# Redesigning a minibinder against a Paenibacillus acetyltransferase

The target is a GNAT family N-acetyltransferase from Paenibacillus.

Target sequence: MNFTAIFNREHMDTEDLIKVINHIFETDKNKQWYWYIDNENMSLLENYYFFGYIKLIGSHGQELIIGKYLLEYDHLISWKLFLLDEKITKQLREFCSRLRNISPYAIYLPSEYDFVNDVFEAQKWKDVLKKLHKDFGDPVSAIPSMFAQKDDHWHSDGYFIDEL

Starting minibinder: MSELEEIIEFLKEFKKEVESAPDGSKEAKRAFFSFHDLSKYIAEYIDDNDDDPELTYEIDDLIYEIRELLNEKLSN

Backbone model:
Amino acid sequence: MNFTAIFNREHMDTEDLIKVINHIFETDKNKQWYWYIDNENMSLLENYYFFGYIKLIGSHGQELIIGKYLLEYDHLISWKLFLLDEKITKQLREFCSRLRNISPYAIYLPSEYDFVNDVFEAQKWKDVLKKLHKDFGDPVSAIPSMFAQKDDHWHSDGYFIDEL
Amino acid sequence: MSELEEIIEFLKEFKKEVESAPDGSKEAKRAFFSFHDLSKYIAEYIDDNDDDPELTYEIDDLIYEIRELLNEKLSN
């Protein structure tokens, strides 16, 4: 179970979004981020329209998925490590804050809460929040040490909302 | 052979394929994307099935080595 961040992109035109992402990640000049293009005869935007999503893939196992309403950022860092290691928490939050011009908020959750990984179910930000609230209640506002004291279970008790 | 040992053997064979791929090649790029998906699956499997820390450390080391090799091949 790994760290996942979800961002609201529903208010942006997809072509404008790609430009912003290319700027943030410097994809033209940065050998650490690569657009995955399934069909080389299609442009990136055409791949988006044909497949319903596109992916930006990082050199260290990161992935940013661009869906219809949401962005999903996945990392190979375990959810437990995000909860327990303050340095890792800070680094991941600082990374996510780079997307603030796209989304004023991020949701942090373990990868098993796979609302968005099913690119075939285009869920809106409000629908994700409703399901999370139904399943887990209010977002966790406490720091990771509260989870560590509460249990040995990485998945037990919620999600975070971060103002970017 | 356990599932973790099978993963180790698969990663060793995958590493040999990556080593044989020319720098900057289409083969290296395809391997990078394939490995991205593979490593994500393996990491989730290990996180849910941490029965043997010695084997999981070996898997983590192999994943790191393959990723560094792919990054080197694509950086030039």

All structures and binding outcomes here are computational predictions, and none has been measured.

## Round 1: p.Arg67Leu/p.Glu68Asn/p.Asn71Tyr

With p.Arg67Leu/p.Glu68Asn/p.Asn71Tyr in the binder's third helix, predicted affinity falls. In the starting design, Arg67 rests against target Ser59 and His60, Glu68 grazes His60, and Asn71 hydrogen-bonds to the Ser59 backbone. The variant cannot be placed reliably on the target, so its contacts are unknown, and no single substitution can be blamed. The starting design remains the parent, the best design so far and the base for the next round.

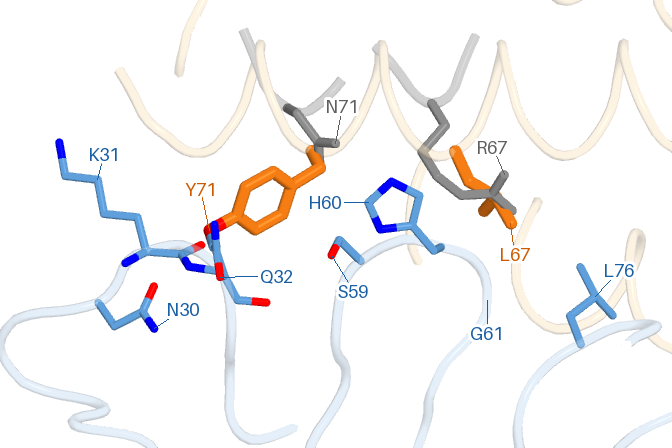
Binder p.Asn71Tyr and p.Arg67Leu, with old side chains in gray, new ones in orange, and target residues including Gln32, Ser59 and His60 in blue. Throughout, dashed lines are the polar contacts of just the one model drawn; some don't hold up in repeat predictions, and the text doesn't count them.

## Round 2: p.Leu74Glu

Predicted affinity falls when p.Leu74Glu puts a negative charge near the end of helix 3. The parent's leucine lightly touches target Tyr34, while the glutamate variant has no dependable bound model. A carboxylate may be a poor neighbor for that aromatic ring, and leucine stays.

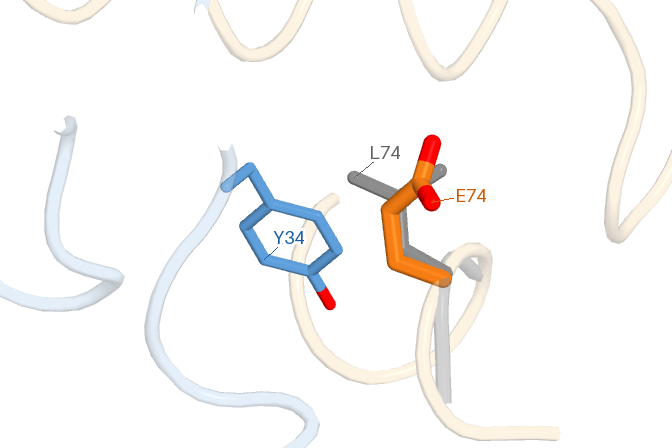
Binder p.Leu74Glu beside target Tyr34, with the variant overlaid on the parent's pose.

## Round 3: p.Leu74Trp

At the same position, p.Leu74Trp lowers predicted affinity and is dropped. Tryptophan could in principle offer target Tyr34 more surface, but the modelled complex is too uncertain to show it. Since both a charged and a bulky replacement do worse, the spot seems to suit a moderately sized nonpolar side chain.

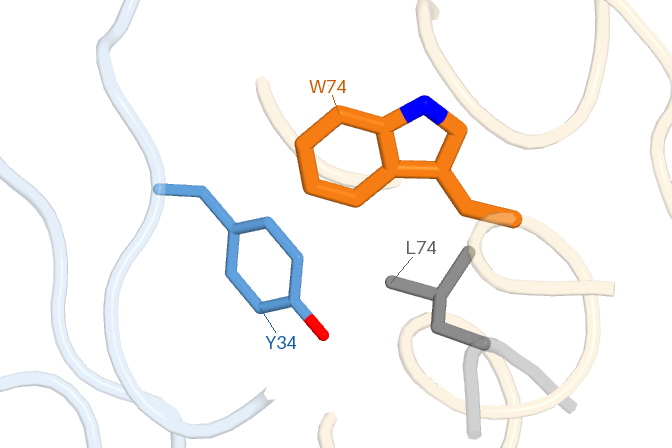
Binder p.Leu74Trp beside target Tyr34.

## Round 4: p.Asp48Asn

Removing a charge from helix 2 with p.Asp48Asn leaves predicted affinity about the same. Asp48 has no consistent contact with the target, which fits a neutral result, although the variant's binding geometry is uncertain. The parent is unchanged.

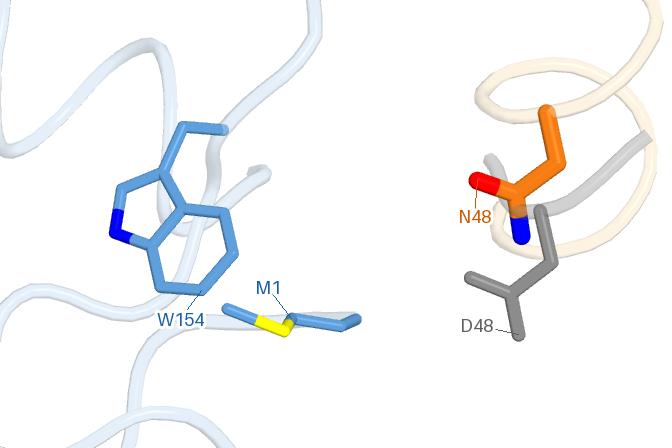
Binder p.Asp48Asn with target Met1 and Trp154.

## Round 5: p.Phe32Leu

The helix 2 substitution p.Phe32Leu makes predicted affinity fall. Binder Phe32 lies across target strand residues Tyr34, Ile57 and Ser59. Leucine is still hydrophobic but is smaller and lacks a flat ring, so it may cover this patch less well. No trustworthy model of the variant confirms that, and the parent keeps phenylalanine.

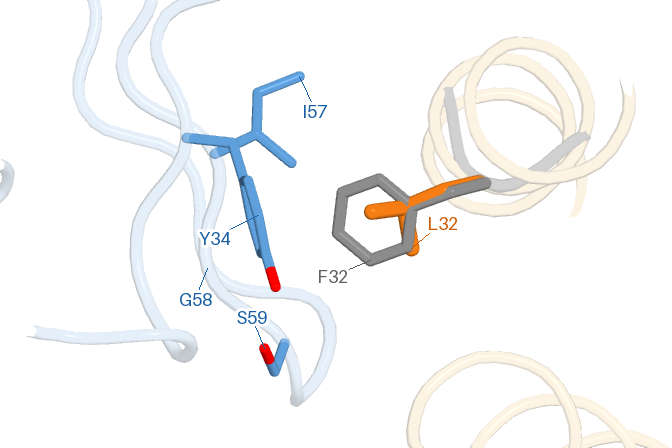
Binder p.Phe32Leu, overlaid on the parent's pose, with target Tyr34, Ile57, Gly58 and Ser59.

## Round 6: p.Phe32Leu/p.His36Tyr/p.Ala43Arg

Combining p.Phe32Leu/p.His36Tyr/p.Ala43Arg along helix 2 lowers predicted affinity. In the parent, His36 touches target Ile57 and Gly61 and hydrogen-bonds to target Glu63, while Ala43 has no regular partner. The new contacts cannot be read with confidence. Leu32 was unfavorable alone and could account for the fall, so this discarded set says little about the other two substitutions.

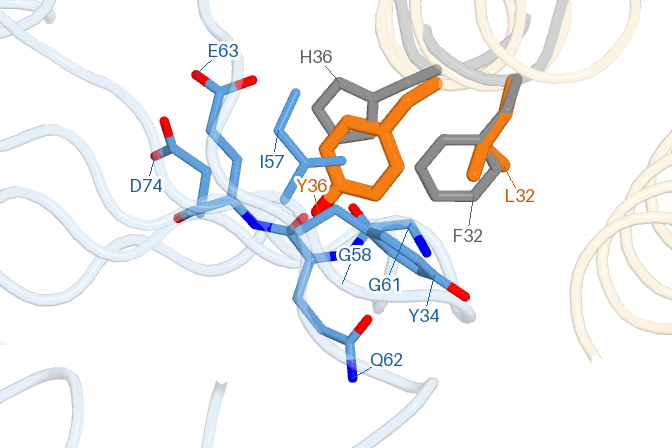
Binder p.His36Tyr and p.Phe32Leu, overlaid on the parent's pose, near target Tyr34, Ile57, Gly61 and Glu63.

## Round 7: p.Ile42Val

Trimming a helix 2 side chain with p.Ile42Val raises predicted affinity. Neither isoleucine nor valine makes lasting contact with the target. Elsewhere, binder Phe33 gains contact with target Trp35, while binder Arg67 and Asn71 lose their packing against target Ser59. A small shift between the helices is possible, but the contacts do not clearly explain the gain. This variant becomes the parent.

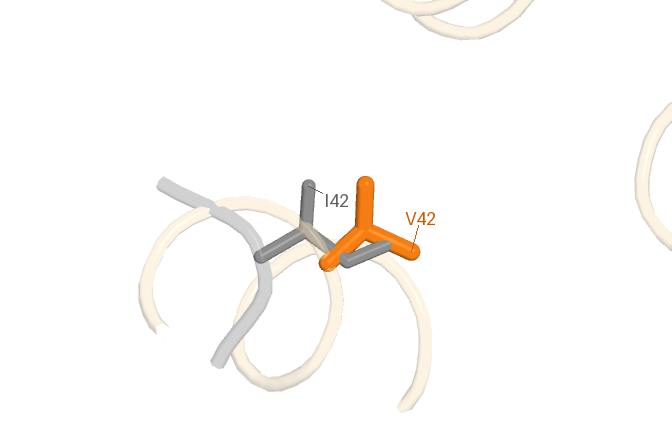
Binder p.Ile42Val, with no target residue near enough to draw.

## Round 8: p.Arg67Trp

Predicted affinity rises with p.Arg67Trp in helix 3. The parent's arginine leans only on target His60, whereas tryptophan covers both Ser59 and His60. Its broad, rigid ring plausibly fits the junction of strand and loop better than a flexible charged chain.

Other contacts shift too: binder Lys29 meets target Tyr34, binder Tyr64 settles against His60, and binder Glu68 hydrogen-bonds to that same histidine. Binder Phe33 loses touch with target Trp35. Trp67 is carried forward alongside Val42.

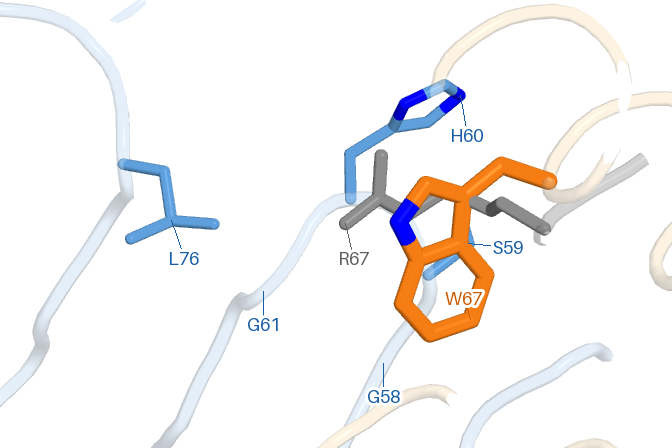
Binder p.Arg67Trp with target Gly58, Ser59, His60, Gly61 and Leu76.

## Round 9: p.Phe32Trp/p.Asp47Glu/p.Asn71Ile

Under p.Phe32Trp/p.Asp47Glu/p.Asn71Ile, predicted affinity falls sharply. The parent's Phe32 spans target Tyr34 and Ile57 through Ser59, and its Asp47, further along helix 2, just brushes target Met1. Binder Asn71 hydrogen-bonds to target Ser59 and has a backbone hydrogen bond with target Gln32. The variant yields no convincing complex, so the cause is unresolved and the parent stands.

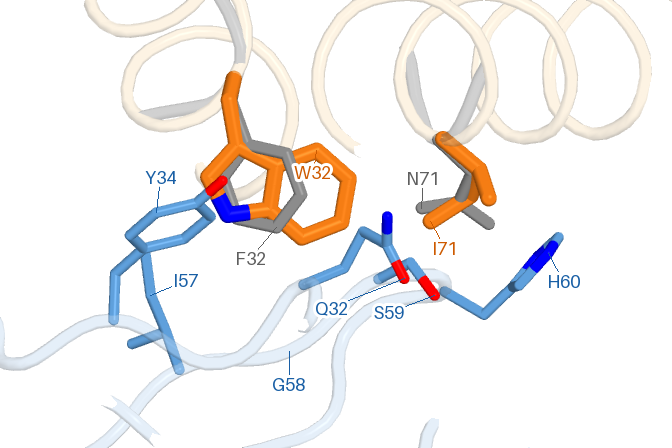
Binder p.Phe32Trp and p.Asn71Ile, overlaid on the parent's pose, near target Gln32, Tyr34, Ile57 and Ser59.

## Round 10: p.Phe32Trp

Tried alone, p.Phe32Trp sends predicted affinity steeply down. Phenylalanine's fit over target Tyr34 and Ile57 through Ser59 gives way to an uncertain binding arrangement. The larger ring may be hard to accommodate among this parent's other side chains, which could also explain round 9. The variant is set aside.

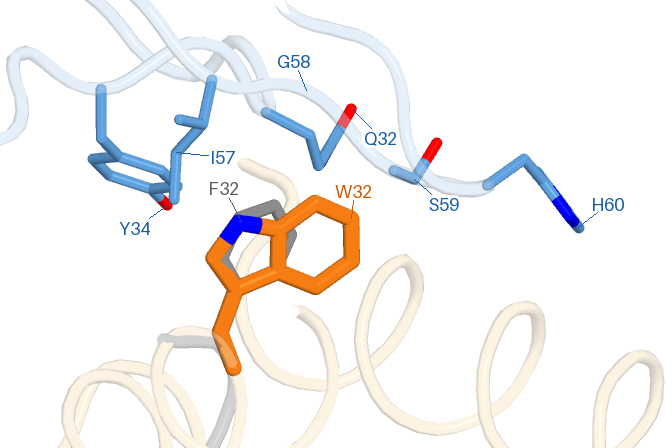
Binder p.Phe32Trp, overlaid on the parent's pose, near target Gln32, Tyr34 and Ile57 through His60.

## Round 11: p.Tyr64Asn

A large fall in predicted affinity follows p.Tyr64Asn in helix 3. Binder Tyr64 sits against target His60, which binder Trp67 and Glu68 also engage. The short, polar asparagine probably cannot replace an aromatic ring there, though its position is not reliably modelled. Tyrosine is retained.

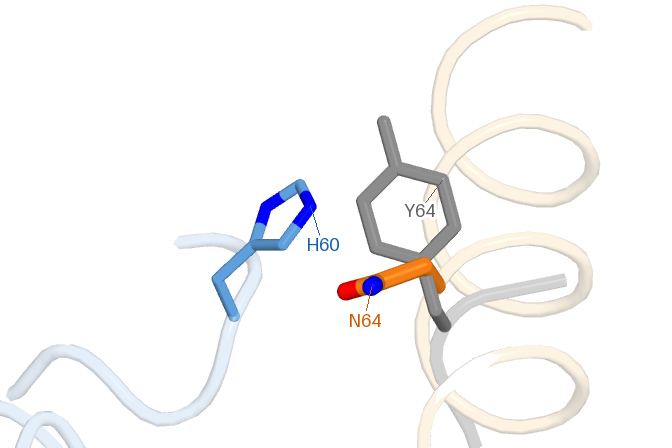
Binder p.Tyr64Asn beside target His60.

## Round 12: p.His36Tyr

Predicted affinity holds roughly steady with p.His36Tyr in helix 2. Like histidine, tyrosine contacts target Ile57 and hydrogen-bonds to target Glu63, but it trades packing against Gly61 and Glu63 for the target's own Tyr36. Binder Lys29 and Asp37 gain hydrogen bonds to target Asn30 and Tyr36, respectively, while binder Lys40 loses target Leu76. The changes appear to balance, and the parent keeps His36.

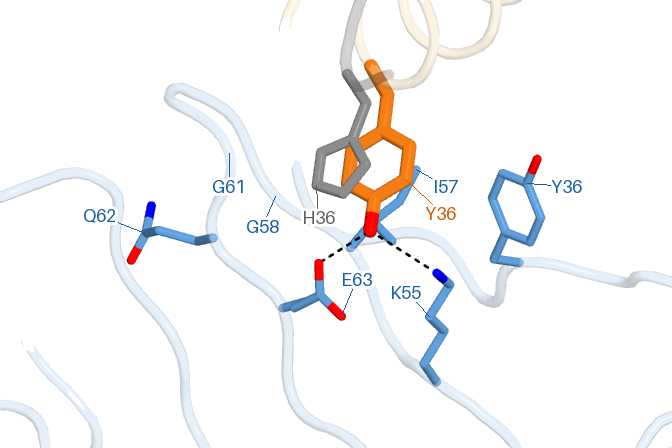
Binder p.His36Tyr among target residues including Tyr36, Ile57, Gly61 and Glu63.

## Round 13: p.Phe32Trp/p.Phe35Leu/p.Asn71Ile

With p.Phe32Trp/p.Phe35Leu/p.Asn71Ile, predicted affinity rises sharply. Binder Trp32 keeps phenylalanine's contacts, reaches target Gln32, and hydrogen-bonds to the backbone of target Ile57, something a phenyl ring cannot do. Binder Ile71 gives up asparagine's hydrogen bonds and nestles against target Gln32 and Ser59. Position 35, in helix 2, has no persistent target contact before or after. Binder Phe33 also regains target Trp35, binder Glu68 adds packing against target His60, and binder Lys40 comes near the like charge of target Lys55.

Trp32 and Ile71 fared badly together in round 9, where the binder had Phe35 and Glu47. Perhaps the smaller Leu35 makes room for tryptophan one helical turn away, but position 47 differs too, and no variant isolates either effect. All three substitutions enter the new parent.

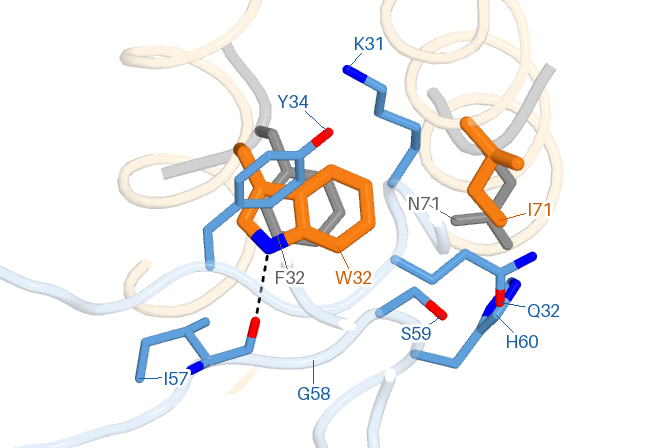
Binder p.Phe32Trp and p.Asn71Ile near target Gln32, Tyr34, Ile57 and Ser59.

## Round 14: p.Asp23Tyr

The loop substitution p.Asp23Tyr makes no appreciable difference to predicted affinity. Neither side chain engages the target consistently, which probably explains why so large a chemical change matters so little. It is not carried forward.

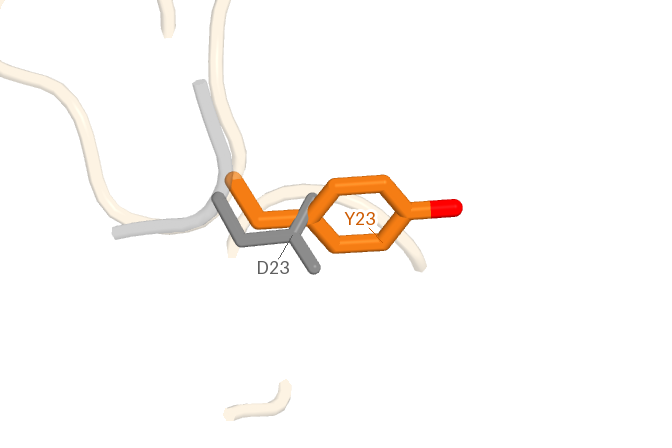
Binder p.Asp23Tyr, with no target residue within drawing distance.

## Round 15: p.Phe33Leu

In helix 2, p.Phe33Leu causes a steep fall in predicted affinity. Binder Phe33 lies against target Tyr34, Trp35, Tyr36 and Ile57, a largely aromatic stretch. The leucine variant has no well-defined placement and is dropped. Hydrophobicity alone seems insufficient here, and the ring's shape likely matters.

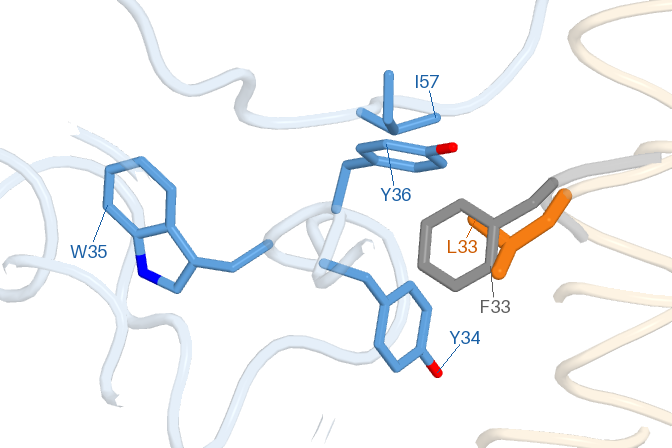
Binder p.Phe33Leu with target Tyr34, Trp35, Tyr36 and Ile57.

## Round 16: p.Phe33Ala

Cutting the side chain back with p.Phe33Ala greatly lowers predicted affinity. A methyl group presumably cannot bridge from target Tyr34 to Tyr36 and Ile57 as the ring does, and no credible bound arrangement emerges. Phe33 stays.

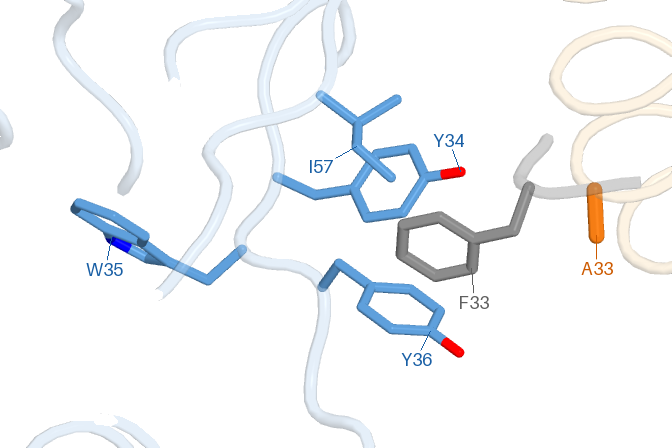
Binder p.Phe33Ala with target Tyr34 through Tyr36 and Ile57.

## Round 17: p.Phe33Trp/p.Tyr64Ser/p.Trp67Phe

Predicted affinity falls a long way with p.Phe33Trp/p.Tyr64Ser/p.Trp67Phe. The set enlarges the ring facing target Tyr34 through Tyr36 while shrinking both binder aromatics that touch target His60. Losing Tyr64 was already costly in round 11, but with an unreliable model and simultaneous changes, Trp33 and Phe67 cannot be judged individually. The parent is kept.

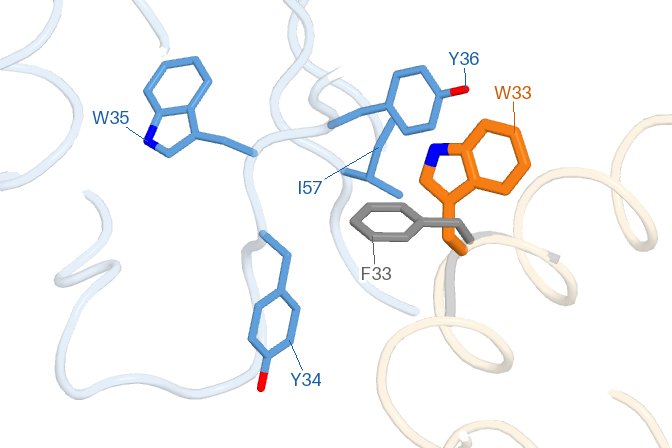
Binder p.Phe33Trp, overlaid on the parent's pose, with target Tyr34, Trp35, Tyr36 and Ile57.

## Round 18: p.Lys40Ile/p.Glu68Leu/p.Ile71Met

The set p.Lys40Ile/p.Glu68Leu/p.Ile71Met lowers predicted affinity sharply. In helix 2, Ile40 loses lysine's salt bridge to target Glu63 and only skims target Leu76, though it also removes the charge near target Lys55. In helix 3, Leu68 loses glutamate's hydrogen bond and packing with target His60, and Met71 keeps target Gln32 but lets go of Ser59. Any of these losses could contribute, and the set is not adopted.

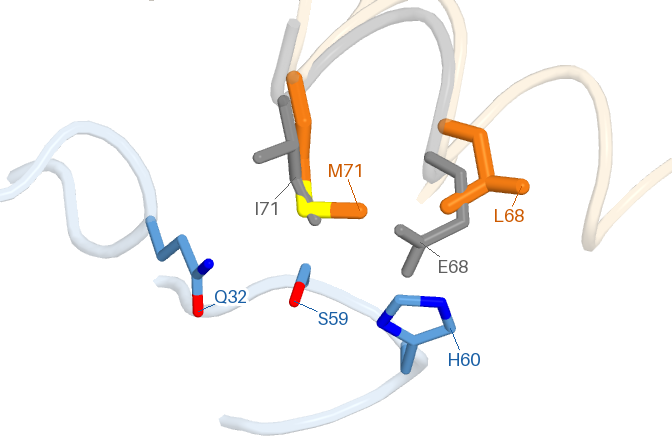
Binder p.Ile71Met and p.Glu68Leu with target Gln32, Ser59 and His60.

## The resulting design

The best design comes from round 13 and carries p.Phe32Trp/p.Phe35Leu/p.Ile42Val/p.Arg67Trp/p.Asn71Ile. Its predicted affinity is far above the starting design's, and its interface is modelled with confidence.

Final sequence: MSELEEIIEFLKEFKKEVESAPDGSKEAKRAWFSLHDLSKYVAEYIDDNDDDPELTYEIDDLIYEIWELLIEKLSN

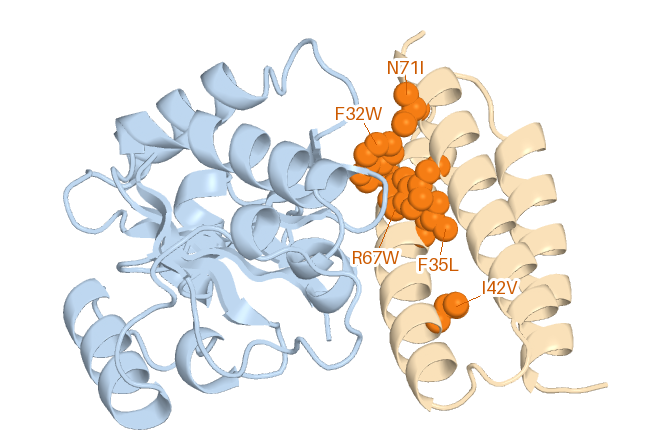
The whole final complex, with the target in pale blue, the binder in pale orange, and side chains that differ from the start as orange spheres.

## What this target wants from a binder

The predictions favor aromatic rings on helix 2 covering the target strands around Tyr34 and Ile57. Binder position 33 does best with phenylalanine. At position 32, tryptophan adds reach and a hydrogen bond to the target backbone, but it is favored only in combination with Leu35 and Ile71. Target Glu63 is met by a hydrogen bond from binder position 36, either histidine or tyrosine, and a salt bridge from binder Lys40.

On helix 3, the favored arrangement surrounds target His60 with the rings of Tyr64 and Trp67 and a hydrogen bond from Glu68. Binder Ile71 covers target Gln32 and Ser59, while binder Leu74 joins Lys29 of helix 2 against target Tyr34. Away from the interface, valine is preferred to isoleucine at binder position 42.

The predictions argue against shrinking the binder's rings at 32, 33 or 64, introducing Trp32 alone, or placing glutamate or tryptophan at 74. They also disfavor swapping Lys40 and Glu68 for nonpolar residues, at least together with Met71.